# An antibody Fv against a DUF2007 domain

The target is a DUF2007 domain-containing protein from an Acidimicrobiia bacterium, and the sequence used here may be a single domain of it.

Target sequence: MSDDIVEIARYFNIIEGEVACAQLRAEGINAYLKTDNAGGVHPELNFTRGARLMVLAADEERATQIVEAE

The site spans a face of the target's strands and the loops beside them. The binder is an antibody Fv, whose residues are labelled heavy or light and numbered sequentially along each chain.

Starting design: VH: QVQLVQSGAEVKKPGASVKVSCKASGYDIDMGGFHWVRQAPGQGLEWMGEIIPMLGAANYNEKFNTRVTMTRDTSTSTVYMELSSLRSEDTAVYYCVLDYYDEDDGIMFYWGQGTTVTVSS VL: DIQLTQSPSFLSASVGDRVTITCSASTSINYVEWYQQKPGKAPKLLIYTTSNLQSGVPSRFSGSGSGTEFTLTISSLQPEDFATYYCHQYDSDPWTFGQGTKLEIK

Predicted structure:
């Protein structure tokens, strides 16, 4: 395992991803919602690869518990 | 307008390290992900990994395992890729790539100009 | 890792020809990107998300496909299209690229 970053969830509704990301940040966890912006002109492309919720590997367990408790 | 400018060509001996810089202008590096891709002479493209500057952390292609390190310096809008224990097969052009779609320009994936690293005995 | 295999690896064609390059994935993927690369230059994105034309790219370029089979088509080859073409996937890490198709003009 060479990665410091893990994907803990994937959202095809970007609002759900934004809420989850904000929730993690409110709990003091560094979080980044990686989105596919190529679909800005075409709504069907906004979520072509899904919005991926990324955290540091060290935070994986805690972050997962927070987003799954919802 | 987004522009990625990389550091200049490097000549290294086997066993040394090289650190390539990629300075972004017209873009807040904390808002995106930066990838490193290399191309050996006459060969195709090989992904090395991605740094997410907001997290200060990176994902690496397992092929490079512990030899590659990616870092950033937000104050200079710069990301770095360091490759250690260089071998002759590491001779390549190294590109930084910003994962960003500019709706006004209709451009996705901004590429730096490339940095040639030559490893010779 | 998802392997992308391009066909043909080498293609010689005349100005005005219709050219088709195929990208086959080792497993089903959602989308591919297509790049053009000229000697000494960084790759230039032509097509994103399988079929969407990047701004500034001539309309003679088009892409299609799904699953494991994707194509890049140049409807009427021009002298400036002399280059190497790559398909690319970033649906899954690591990013992978096809081995390239070198297009030469007769």
């Amino acid at each position: 395992m060479s990665d410091d970053i893990v994907e803990i969830a994937r959202y095809f509704n970007i609002i759900e991803g934004e809420v989850a990301c904000a929730q993690l940040r409110a709990e003091g966890i560094n979080a980044y919602l990686k989105t596919d912006n190529a679909g800005g002109v075409h709504p069907e492309l906004n979520f072509t690869r899904g919005a991926r919720l990324m955290v540091l590997a060290a935070d994986e367990e805690r972050a997962t518990q927070i987003v799954e408790a919802e | 307008q987004v522009q990625l400018v990389q550091s200049g060509a490097e000549v290294k001996k086997p066993g040394a390290s090289v650190k390539v810089s990629c300075k972004a202008s017209g873009y807040d590096i904390d808002m995106g992900g930066f990838h490193w891709v290399r191309q050996a002479p006459g060969q195709g493209l090989e992904w090395m990994g991605e740094i997410i500057p907001m997290l200060g952390a990176a994902n690496y292609n397992e092929k490079f395992n512990t030899r590659v390190t990616m870092t950033r310096d937000t104050s200079t809008s710069t990301v770095y890729m360091e490759l250690s224990s260089l071998r002759s097969e590491d001779t390549a052009v190294y590109y930084c790539v910003l994962d960003y779609y500019d709706e006004d320009d209709g451009i996705m994936f901004y590429w730096g100009q490339g940095t040639t690293v030559t490893v010779s005995s | 890792d998802i392997q992308l295999t391009q066909s043909p690896s080498f293609l010689s064609a005349s100005v005005g020809d219709r050219v088709t390059i195929t990208c086959s994935a080792s497993t089903s993927i959602n989308y591919v990107e297509w790049y053009q690369q000229k000697p000494g230059k960084a790759p230039k994105l032509l097509i994103y998300t399988t079929s969407n034309l990047q701004s500034g790219v001539p309309s003679r370029f088009s892409g299609s496909g799904s699953g494991t089979e994707f194509t890049l088509t140049i409807s009427s080859l021009q002298p400036e299209d002399f280059a190497t073409y790559y398909c690319h996937q970033y649906d899954s890490d690591p990013w992978t690229f096809g081995q390239g198709t070198k297009l030469e003009i007769k």

At the outset, heavy Ile52, Met54, Leu55 and Ala57 cover a patch around target Ile5 and Tyr32, and heavy Glu50 forms a salt bridge with target Lys34. Heavy Tyr101 rests on target Asn37 and Ala38, while the light chain meets target Leu45, Thr48 and Arg49. All structures are computed, and each change in binding reflects how a prediction rates the interface, with nothing measured. Each design is compared with the parent sequence, the best one up to that point.

## The loops facing target Tyr32 and Arg49

The first design mutates heavy Gly32 to Leu and heavy Ile52 to Ser, and is expected to be a much weaker binder. In the parent sequence, the glycine grazes target Tyr32 and the isoleucine lies against target Ile5 and Tyr32. The variant yields no reliable pose. Leucine may crowd the loop, or serine may leave a hydrophobic surface uncovered, but the two effects cannot be separated.

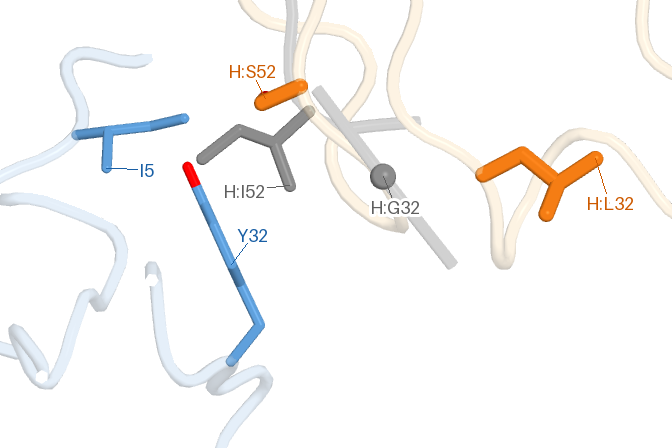
Heavy Ile52 to Ser and Gly32 to Leu beside target Ile5 and Tyr32, with old side chains gray, new ones orange and target residues blue. Each close-up shows one of several predicted models, with close polar atoms joined by dashes; the text goes by what most predictions agree on, which may be fewer bonds.

Mutating light Tyr31 to Thr leaves predicted binding about the same. The tyrosine rests on target Thr48, whereas threonine touches target Leu45 and hydrogen-bonds to Arg49. One set of contacts apparently substitutes for the other, and the tyrosine stays.

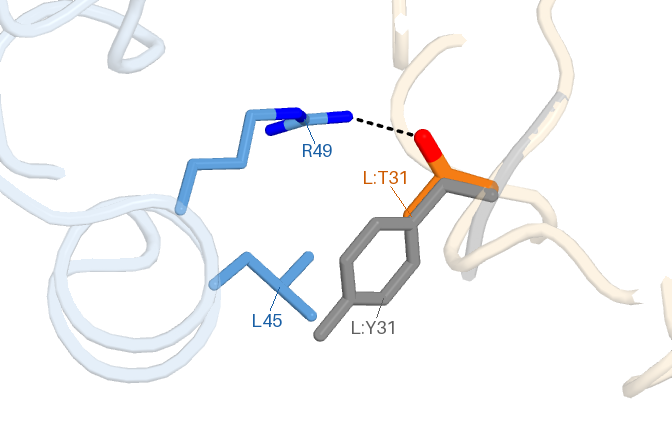
Light Tyr31 to Thr near target Leu45 and Arg49, with the old binder laid onto the new pose.

Light Tyr90 to Gln is likewise predicted to have little effect. The ring lies against target Arg49, which glutamine only brushes. The pose shifts and heavy Tyr101 loses target Asn37, so neither contact seems essential here. The mutation is not kept.

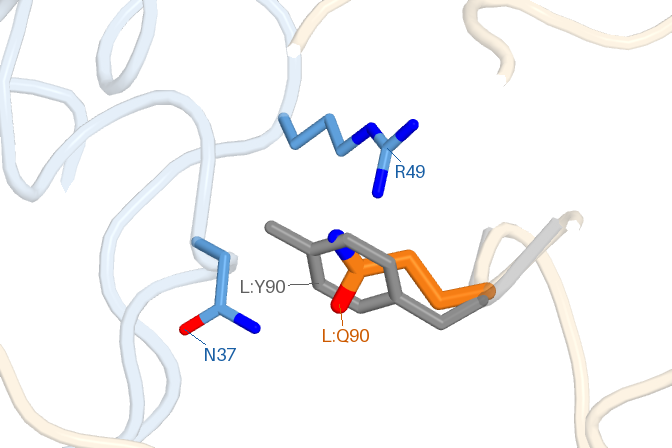
Light Tyr90 to Gln near target Asn37 and Arg49, with the old binder laid onto the new pose.

With heavy Gly33 to Ser, the design is expected to be a stronger binder and becomes the parent sequence. Glycine grazes target Tyr32, and serine lightly touches Lys34 as well. Heavy Met54 gains target Asn30, while heavy Ile52 loses target Ile5 and light Tyr90 loses its packing on target Arg49. These exchanges do not clearly explain the gain; serine may steady CDR-H1 by restricting its backbone.

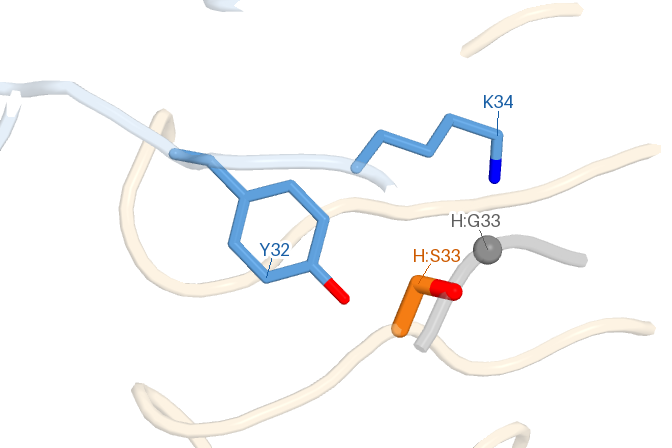
Heavy Gly33 to Ser beside target Tyr32 and Lys34.

Combining heavy Asp30 to Leu with light Asp91 to Arg is predicted to strengthen binding, and both are carried forward. Heavy Leu30 gives up the aspartate's faint contact with target Tyr32. Light Arg91 keeps a backbone hydrogen bond to target Arg49 and now reaches target Asp36, lying against it and bonding to its backbone. Heavy Ser33 gains a backbone hydrogen bond to target Tyr32 and heavy Ile52 recovers target Ile5, though light Tyr90 loses a bond to target Arg49. A positive side chain plausibly suits the acidic Asp36, but neither mutation is tested alone.

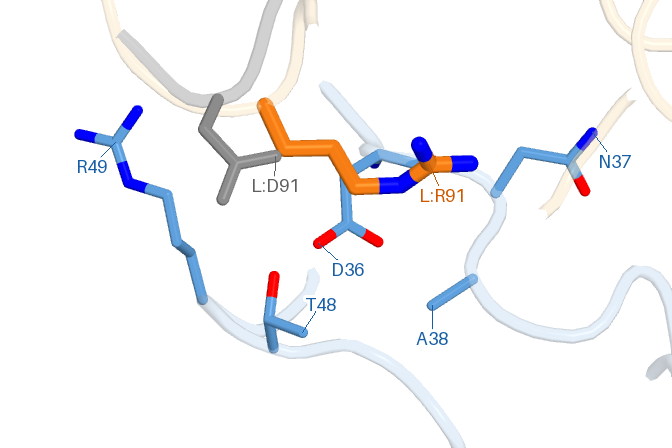
Light Asp91 to Arg among target Asp36, Asn37, Ala38, Thr48 and Arg49.

## CDR-H3 and the surrounding loops

Heavy Tyr100 to Phe, together with light Asn52 to Lys, makes no appreciable difference to predicted binding. Neither position holds a steady contact with the target before or after. A salt bridge appears between heavy Asp99 and target Lys34, while light Tyr90 slips off target Asp36. The parent sequence stands.

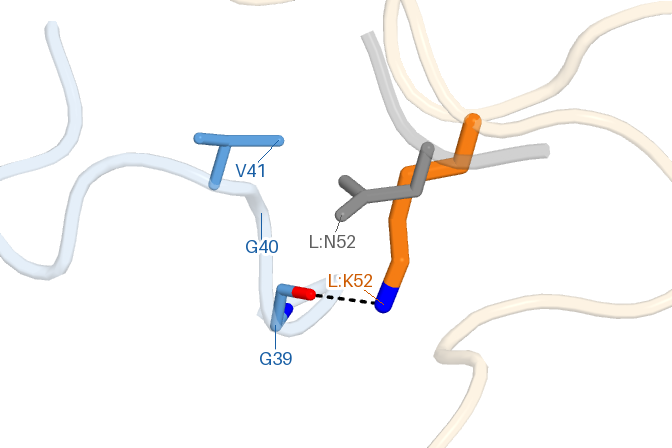
Light Asn52 to Lys near target Gly39, Gly40 and Val41.

The next design carries heavy Ser33 to Asn, heavy Leu55 to Glu and light Asn30 to Gly. It is predicted to weaken binding sharply and is set aside, with no dependable pose to inspect. In the parent sequence, heavy Ser33 bonds through its backbone to target Tyr32, and light Asn30 hardly reaches target Thr48. Heavy Leu55 nestles among target Ile5, Asn30, Ala31, Tyr32, Met54, Val55 and Leu56. Burying a charge in that largely nonpolar patch is a likely cost, although the other mutations may contribute.

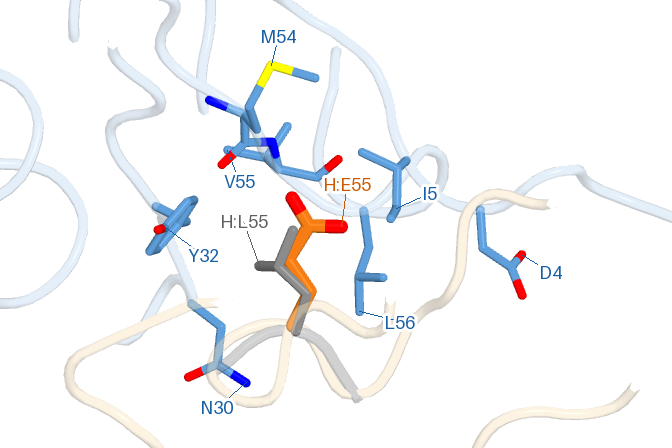
Heavy Leu55 to Glu among target Ile5, Asn30, Tyr32, Met54, Val55 and Leu56, with the variant laid onto the earlier design's pose.

Predicted binding holds level when heavy Ile107 is mutated to Val. Isoleucine presses on target Asn37, while the shorter valine skims Thr35, Asp36 and Asn37. Heavy Asp99 pairs with target Lys34 and heavy Tyr101 gains target Thr35, but light Arg91 loses its bond to the backbone of target Asp36. These changes seem to balance, and the parent sequence is unchanged.

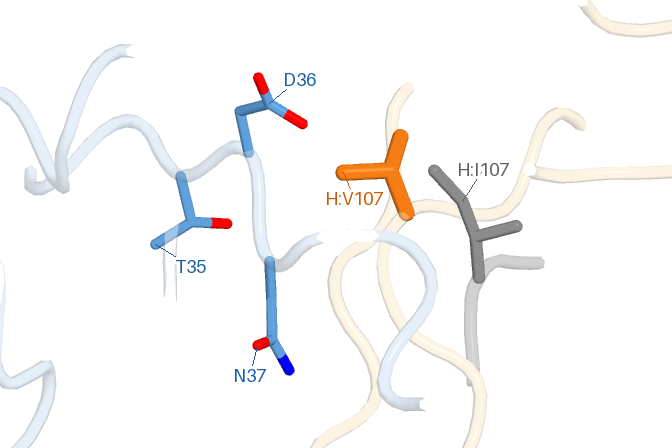
Heavy Ile107 to Val beside target Thr35, Asp36 and Asn37.

Heavy Met31 to Asp is expected to bind about as well as the parent sequence, which it does not replace. Both side chains are marginal to target Tyr32, which may explain why a charge is tolerated. The bond from light Arg91 to the backbone of target Asp36 again disappears.

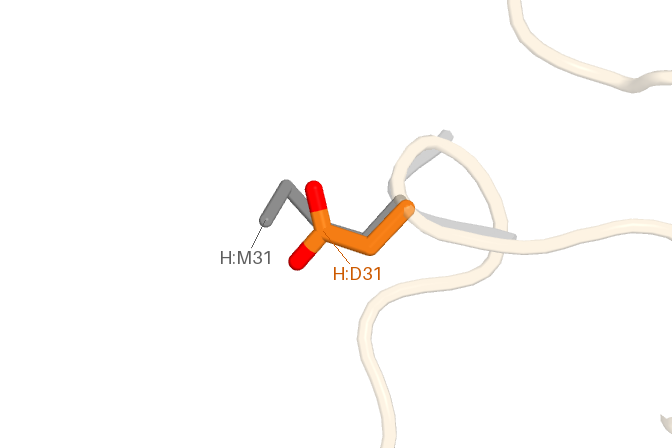
Heavy Met31 to Asp, with no target residue close enough to be drawn.

For heavy Glu103 to Tyr, the prediction is also essentially unchanged. Glutamate just reaches target Gly40, whereas the ring settles on target Val41 and His42. The pose shifts, however, separating heavy Ile107 from target Asn37 and light Thr49 from target Ala38. The new contacts appear to come at the expense of old ones, and the mutation is dropped.

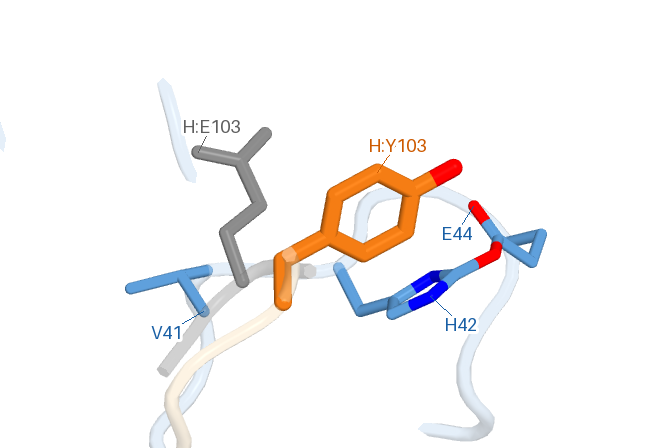
Heavy Glu103 to Tyr near target Val41, His42 and Glu44.

Pairing heavy Gly106 to Lys with light Asn30 to Tyr neither strengthens nor weakens predicted binding appreciably. Heavy position 106 has no lasting target contact in either form. The tyrosine turns a glancing contact with target Thr48 into proper packing, but heavy Ile107 loses target Asn37. Neither mutation is retained.

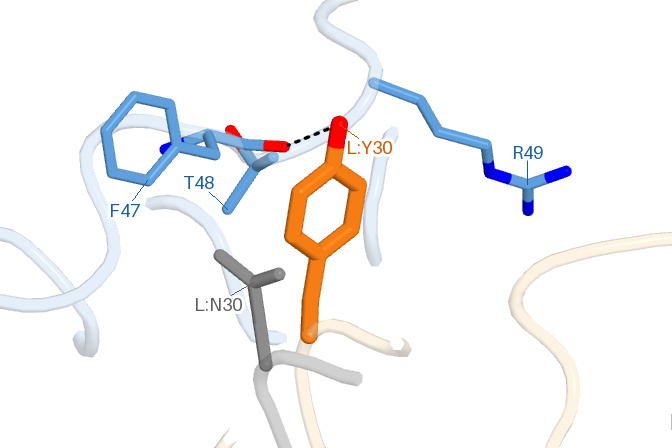
Light Asn30 to Tyr near target Phe47, Thr48 and Arg49.

Three heavy mutations, Met31 to Asp, Asp99 to Glu and Ile107 to Val, give a design that is expected to be a stronger binder. It becomes the parent sequence. Heavy Asp31 remains peripheral to target Tyr32. Heavy Glu99 forms a salt bridge with target Lys34, where aspartate had no steady contact, and heavy Val107 fits against target Thr35, Asp36 and Asn37, adding a backbone hydrogen bond to Asn37. Heavy Met54 gains target Arg25 and heavy Tyr101 gains target Thr35. Light Thr49 trades target Ala38 for a hydrogen bond to Asn37, and light Arg91 loses its bond to the backbone of target Asp36.

Because heavy Asp31 and Val107 are each neutral alone, the longer reach of Glu99 is a reasonable explanation. It may need its partners, however, since it is never tested singly and the Asp99 salt bridge in earlier designs brings no net gain.

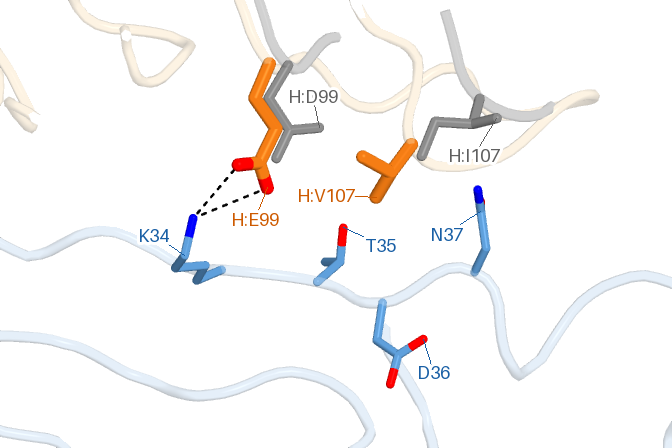
Heavy Ile107 to Val and Asp99 to Glu along target Lys34, Thr35, Asp36 and Asn37.

## The target segment from Tyr32 to Asn37

Introducing heavy Gly32 to Pro and light Tyr48 to Lys is predicted to weaken binding, so both are discarded. Proline, like glycine, only grazes target Tyr32, and lysine loses the tyrosine's slight contact with target Asn37. Heavy Ser33 loses its backbone bond to target Tyr32, heavy Leu55 leaves target Val55, and light Thr49 no longer lies against target Asn37. New contacts, including a salt bridge from heavy Asp31 to target Arg25, do not compensate. Proline may distort CDR-H1, though the lysine could also be responsible.

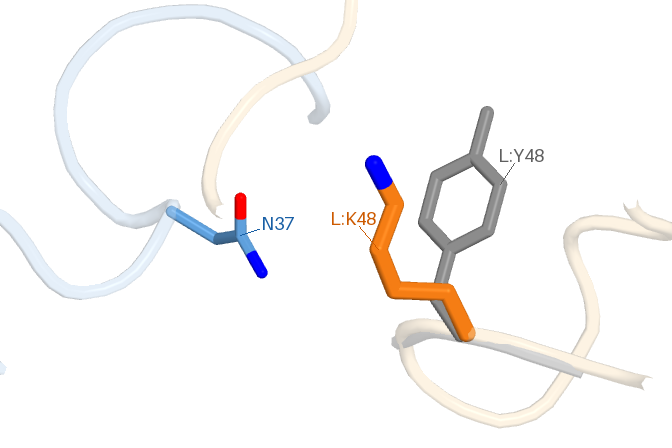
Light Tyr48 to Lys beside target Asn37.

A design with heavy Met54 to Ala, heavy Gly106 to Thr and light Arg91 to Asn is expected to be a weaker binder and is not adopted. Alanine gives up the methionine's packing on target Arg25 and Asn30. Asparagine forfeits the salt bridge that arginine makes with target Asp36 in this parent sequence, along with its backbone bond to target Arg49. Threonine gains a hydrogen bond to the backbone of target Gly39, but the pose shifts, and heavy Ser33, Leu55 and Tyr101 all lose contacts as heavy Asp31 and Asn59 gain them. Shortening the two long side chains probably outweighs the gains.

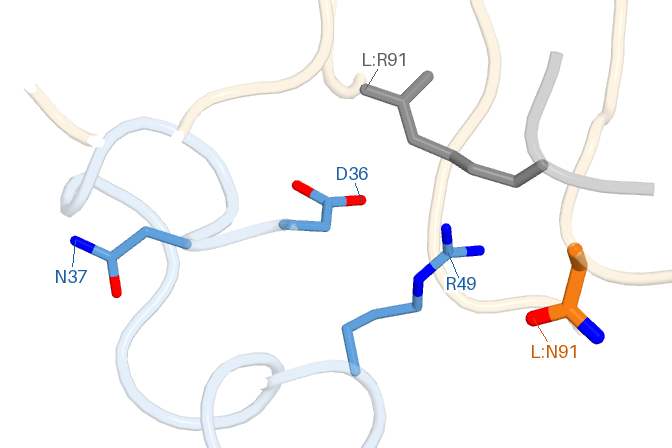
Light Arg91 to Asn near target Asp36, Asn37 and Arg49.

Reverting heavy Glu99 to Asp, heavy Val107 to Ile and light Arg91 to Asp is predicted to weaken binding, and the parent sequence is kept. The salt bridges to target Lys34 and Asp36 both vanish. Isoleucine still touches target Asp36 and Asn37 but lacks the valine's backbone bond, and light Thr49 and Tyr90 also lose their hydrogen bonds to target Asn37. The result suggests that this polar network matters, without singling out one member.

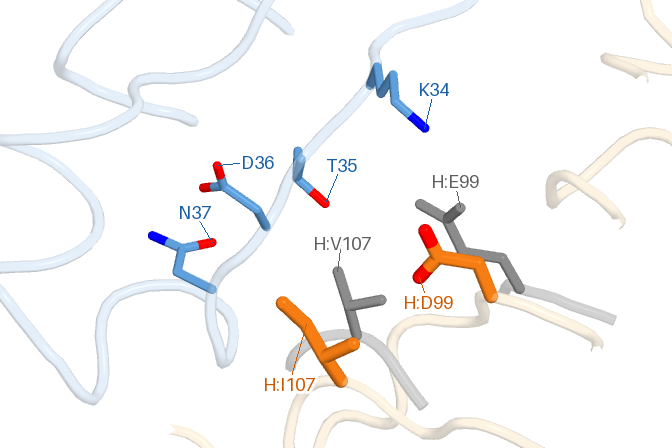
Heavy Val107 to Ile and Glu99 to Asp along target Lys34, Thr35, Asp36 and Asn37.

## CDR-H2 and the patch around target Ile5

Heavy Leu55 to Ile, heavy Asn59 to Tyr and light Tyr90 to Arg together are expected to make a far weaker binder, and none is kept. No trustworthy pose emerges. In the parent sequence, heavy Leu55 fills the nonpolar patch, heavy Asn59 brushes target Ile5, and light Tyr90 bonds to the backbone of target Asn37. Isoleucine branches closer to the backbone than leucine and may fit poorly, but the other mutations leave the cause uncertain.

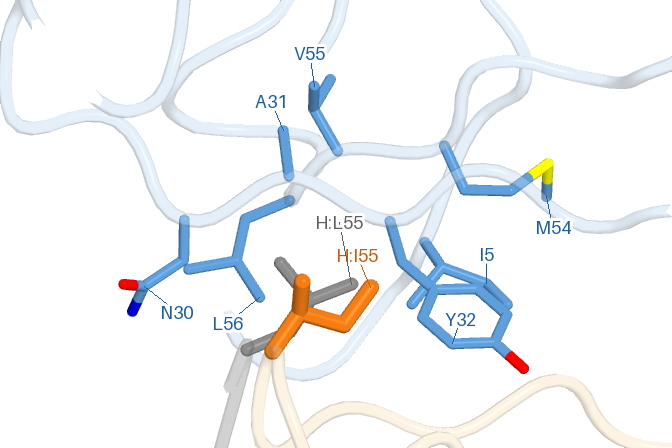
Heavy Leu55 to Ile among target Ile5, Asn30, Ala31, Tyr32, Met54, Val55 and Leu56.

On its own, heavy Asn59 to Trp leaves predicted binding much as it is, and is not carried forward. The large ring spreads over target Ile5, Lys34 and Met54, while light Arg91 loses its salt bridge with target Asp36. There is evidently room for an aromatic group, so bulk at this position is an unlikely sole explanation for the preceding result.

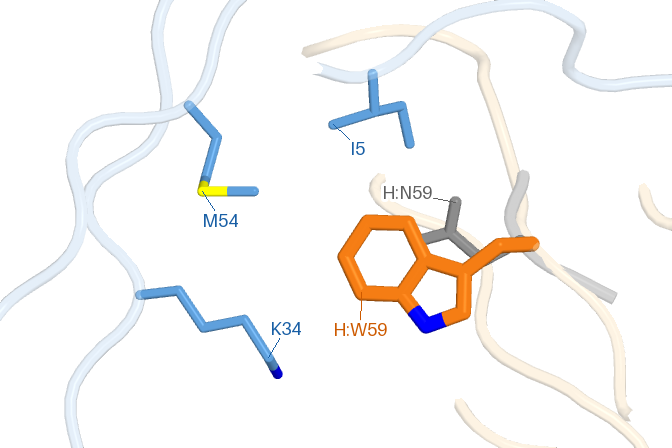
Heavy Asn59 to Trp beside target Ile5, Lys34 and Met54.

Mutating heavy Ala57 to Leu is predicted to weaken binding. Alanine touches target Ile5, and leucine extends to target Asp3, Asp4 and Leu56 as well, but heavy Ile52 loses its hold on Ile5. The larger side chain may displace its neighbour while pushing nonpolar surface against acidic residues. Alanine stays.

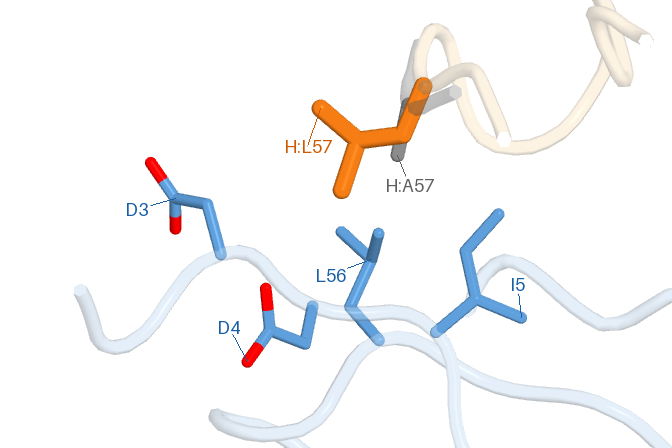
Heavy Ala57 to Leu near target Asp3, Asp4, Ile5 and Leu56.

## The interface as a whole

The best design carries heavy Asp30 to Leu, Met31 to Asp, Gly33 to Ser, Asp99 to Glu and Ile107 to Val, with light Asp91 to Arg. It has a confidently modelled interface and is expected to be a much stronger binder than the starting design.

Final design: VH: QVQLVQSGAEVKKPGASVKVSCKASGYDILDGSFHWVRQAPGQGLEWMGEIIPMLGAANYNEKFNTRVTMTRDTSTSTVYMELSSLRSEDTAVYYCVLEYYDEDDGVMFYWGQGTTVTVSS VL: DIQLTQSPSFLSASVGDRVTITCSASTSINYVEWYQQKPGKAPKLLIYTTSNLQSGVPSRFSGSGSGTEFTLTISSLQPEDFATYYCHQYRSDPWTFGQGTKLEIK

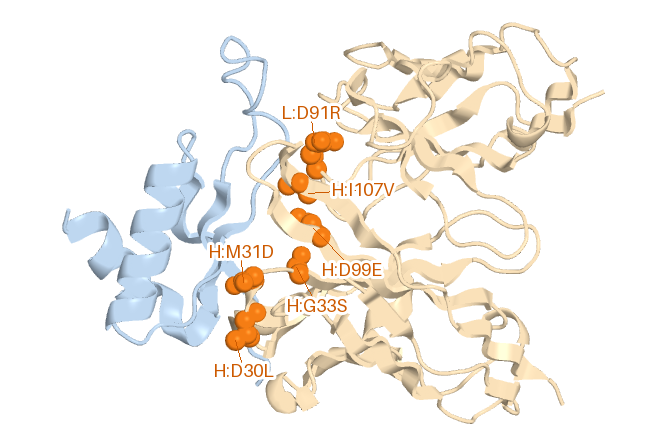
The final complex, with the target pale blue, the binder pale orange and side chains that differ from the start as orange spheres.

The predictions favor a close hydrophobic fit around target Ile5 and Tyr32, provided by heavy Ile52, Leu55 and a small Ala57, with heavy Met54 reaching target Arg25 and Asn30. Next to these, they favor heavy Gly32 followed by Ser33, whose backbone bonds to target Tyr32. Charges are complemented by heavy Glu50 and Glu99 at target Lys34, and light Arg91 at target Asp36. Target Asn37 takes hydrogen bonds from heavy Val107, light Thr49 and light Tyr90, while heavy Tyr101 and light Tyr31 add aromatic packing.

The predictions argue against enlarging heavy Ala57. They also disfavor designs that replace heavy Gly32, Ile52, Met54, Leu55 or light Arg91, although that evidence comes from combined mutations. Extra aromatic contacts at the rim bring no predicted benefit, apparently because each costs a contact elsewhere.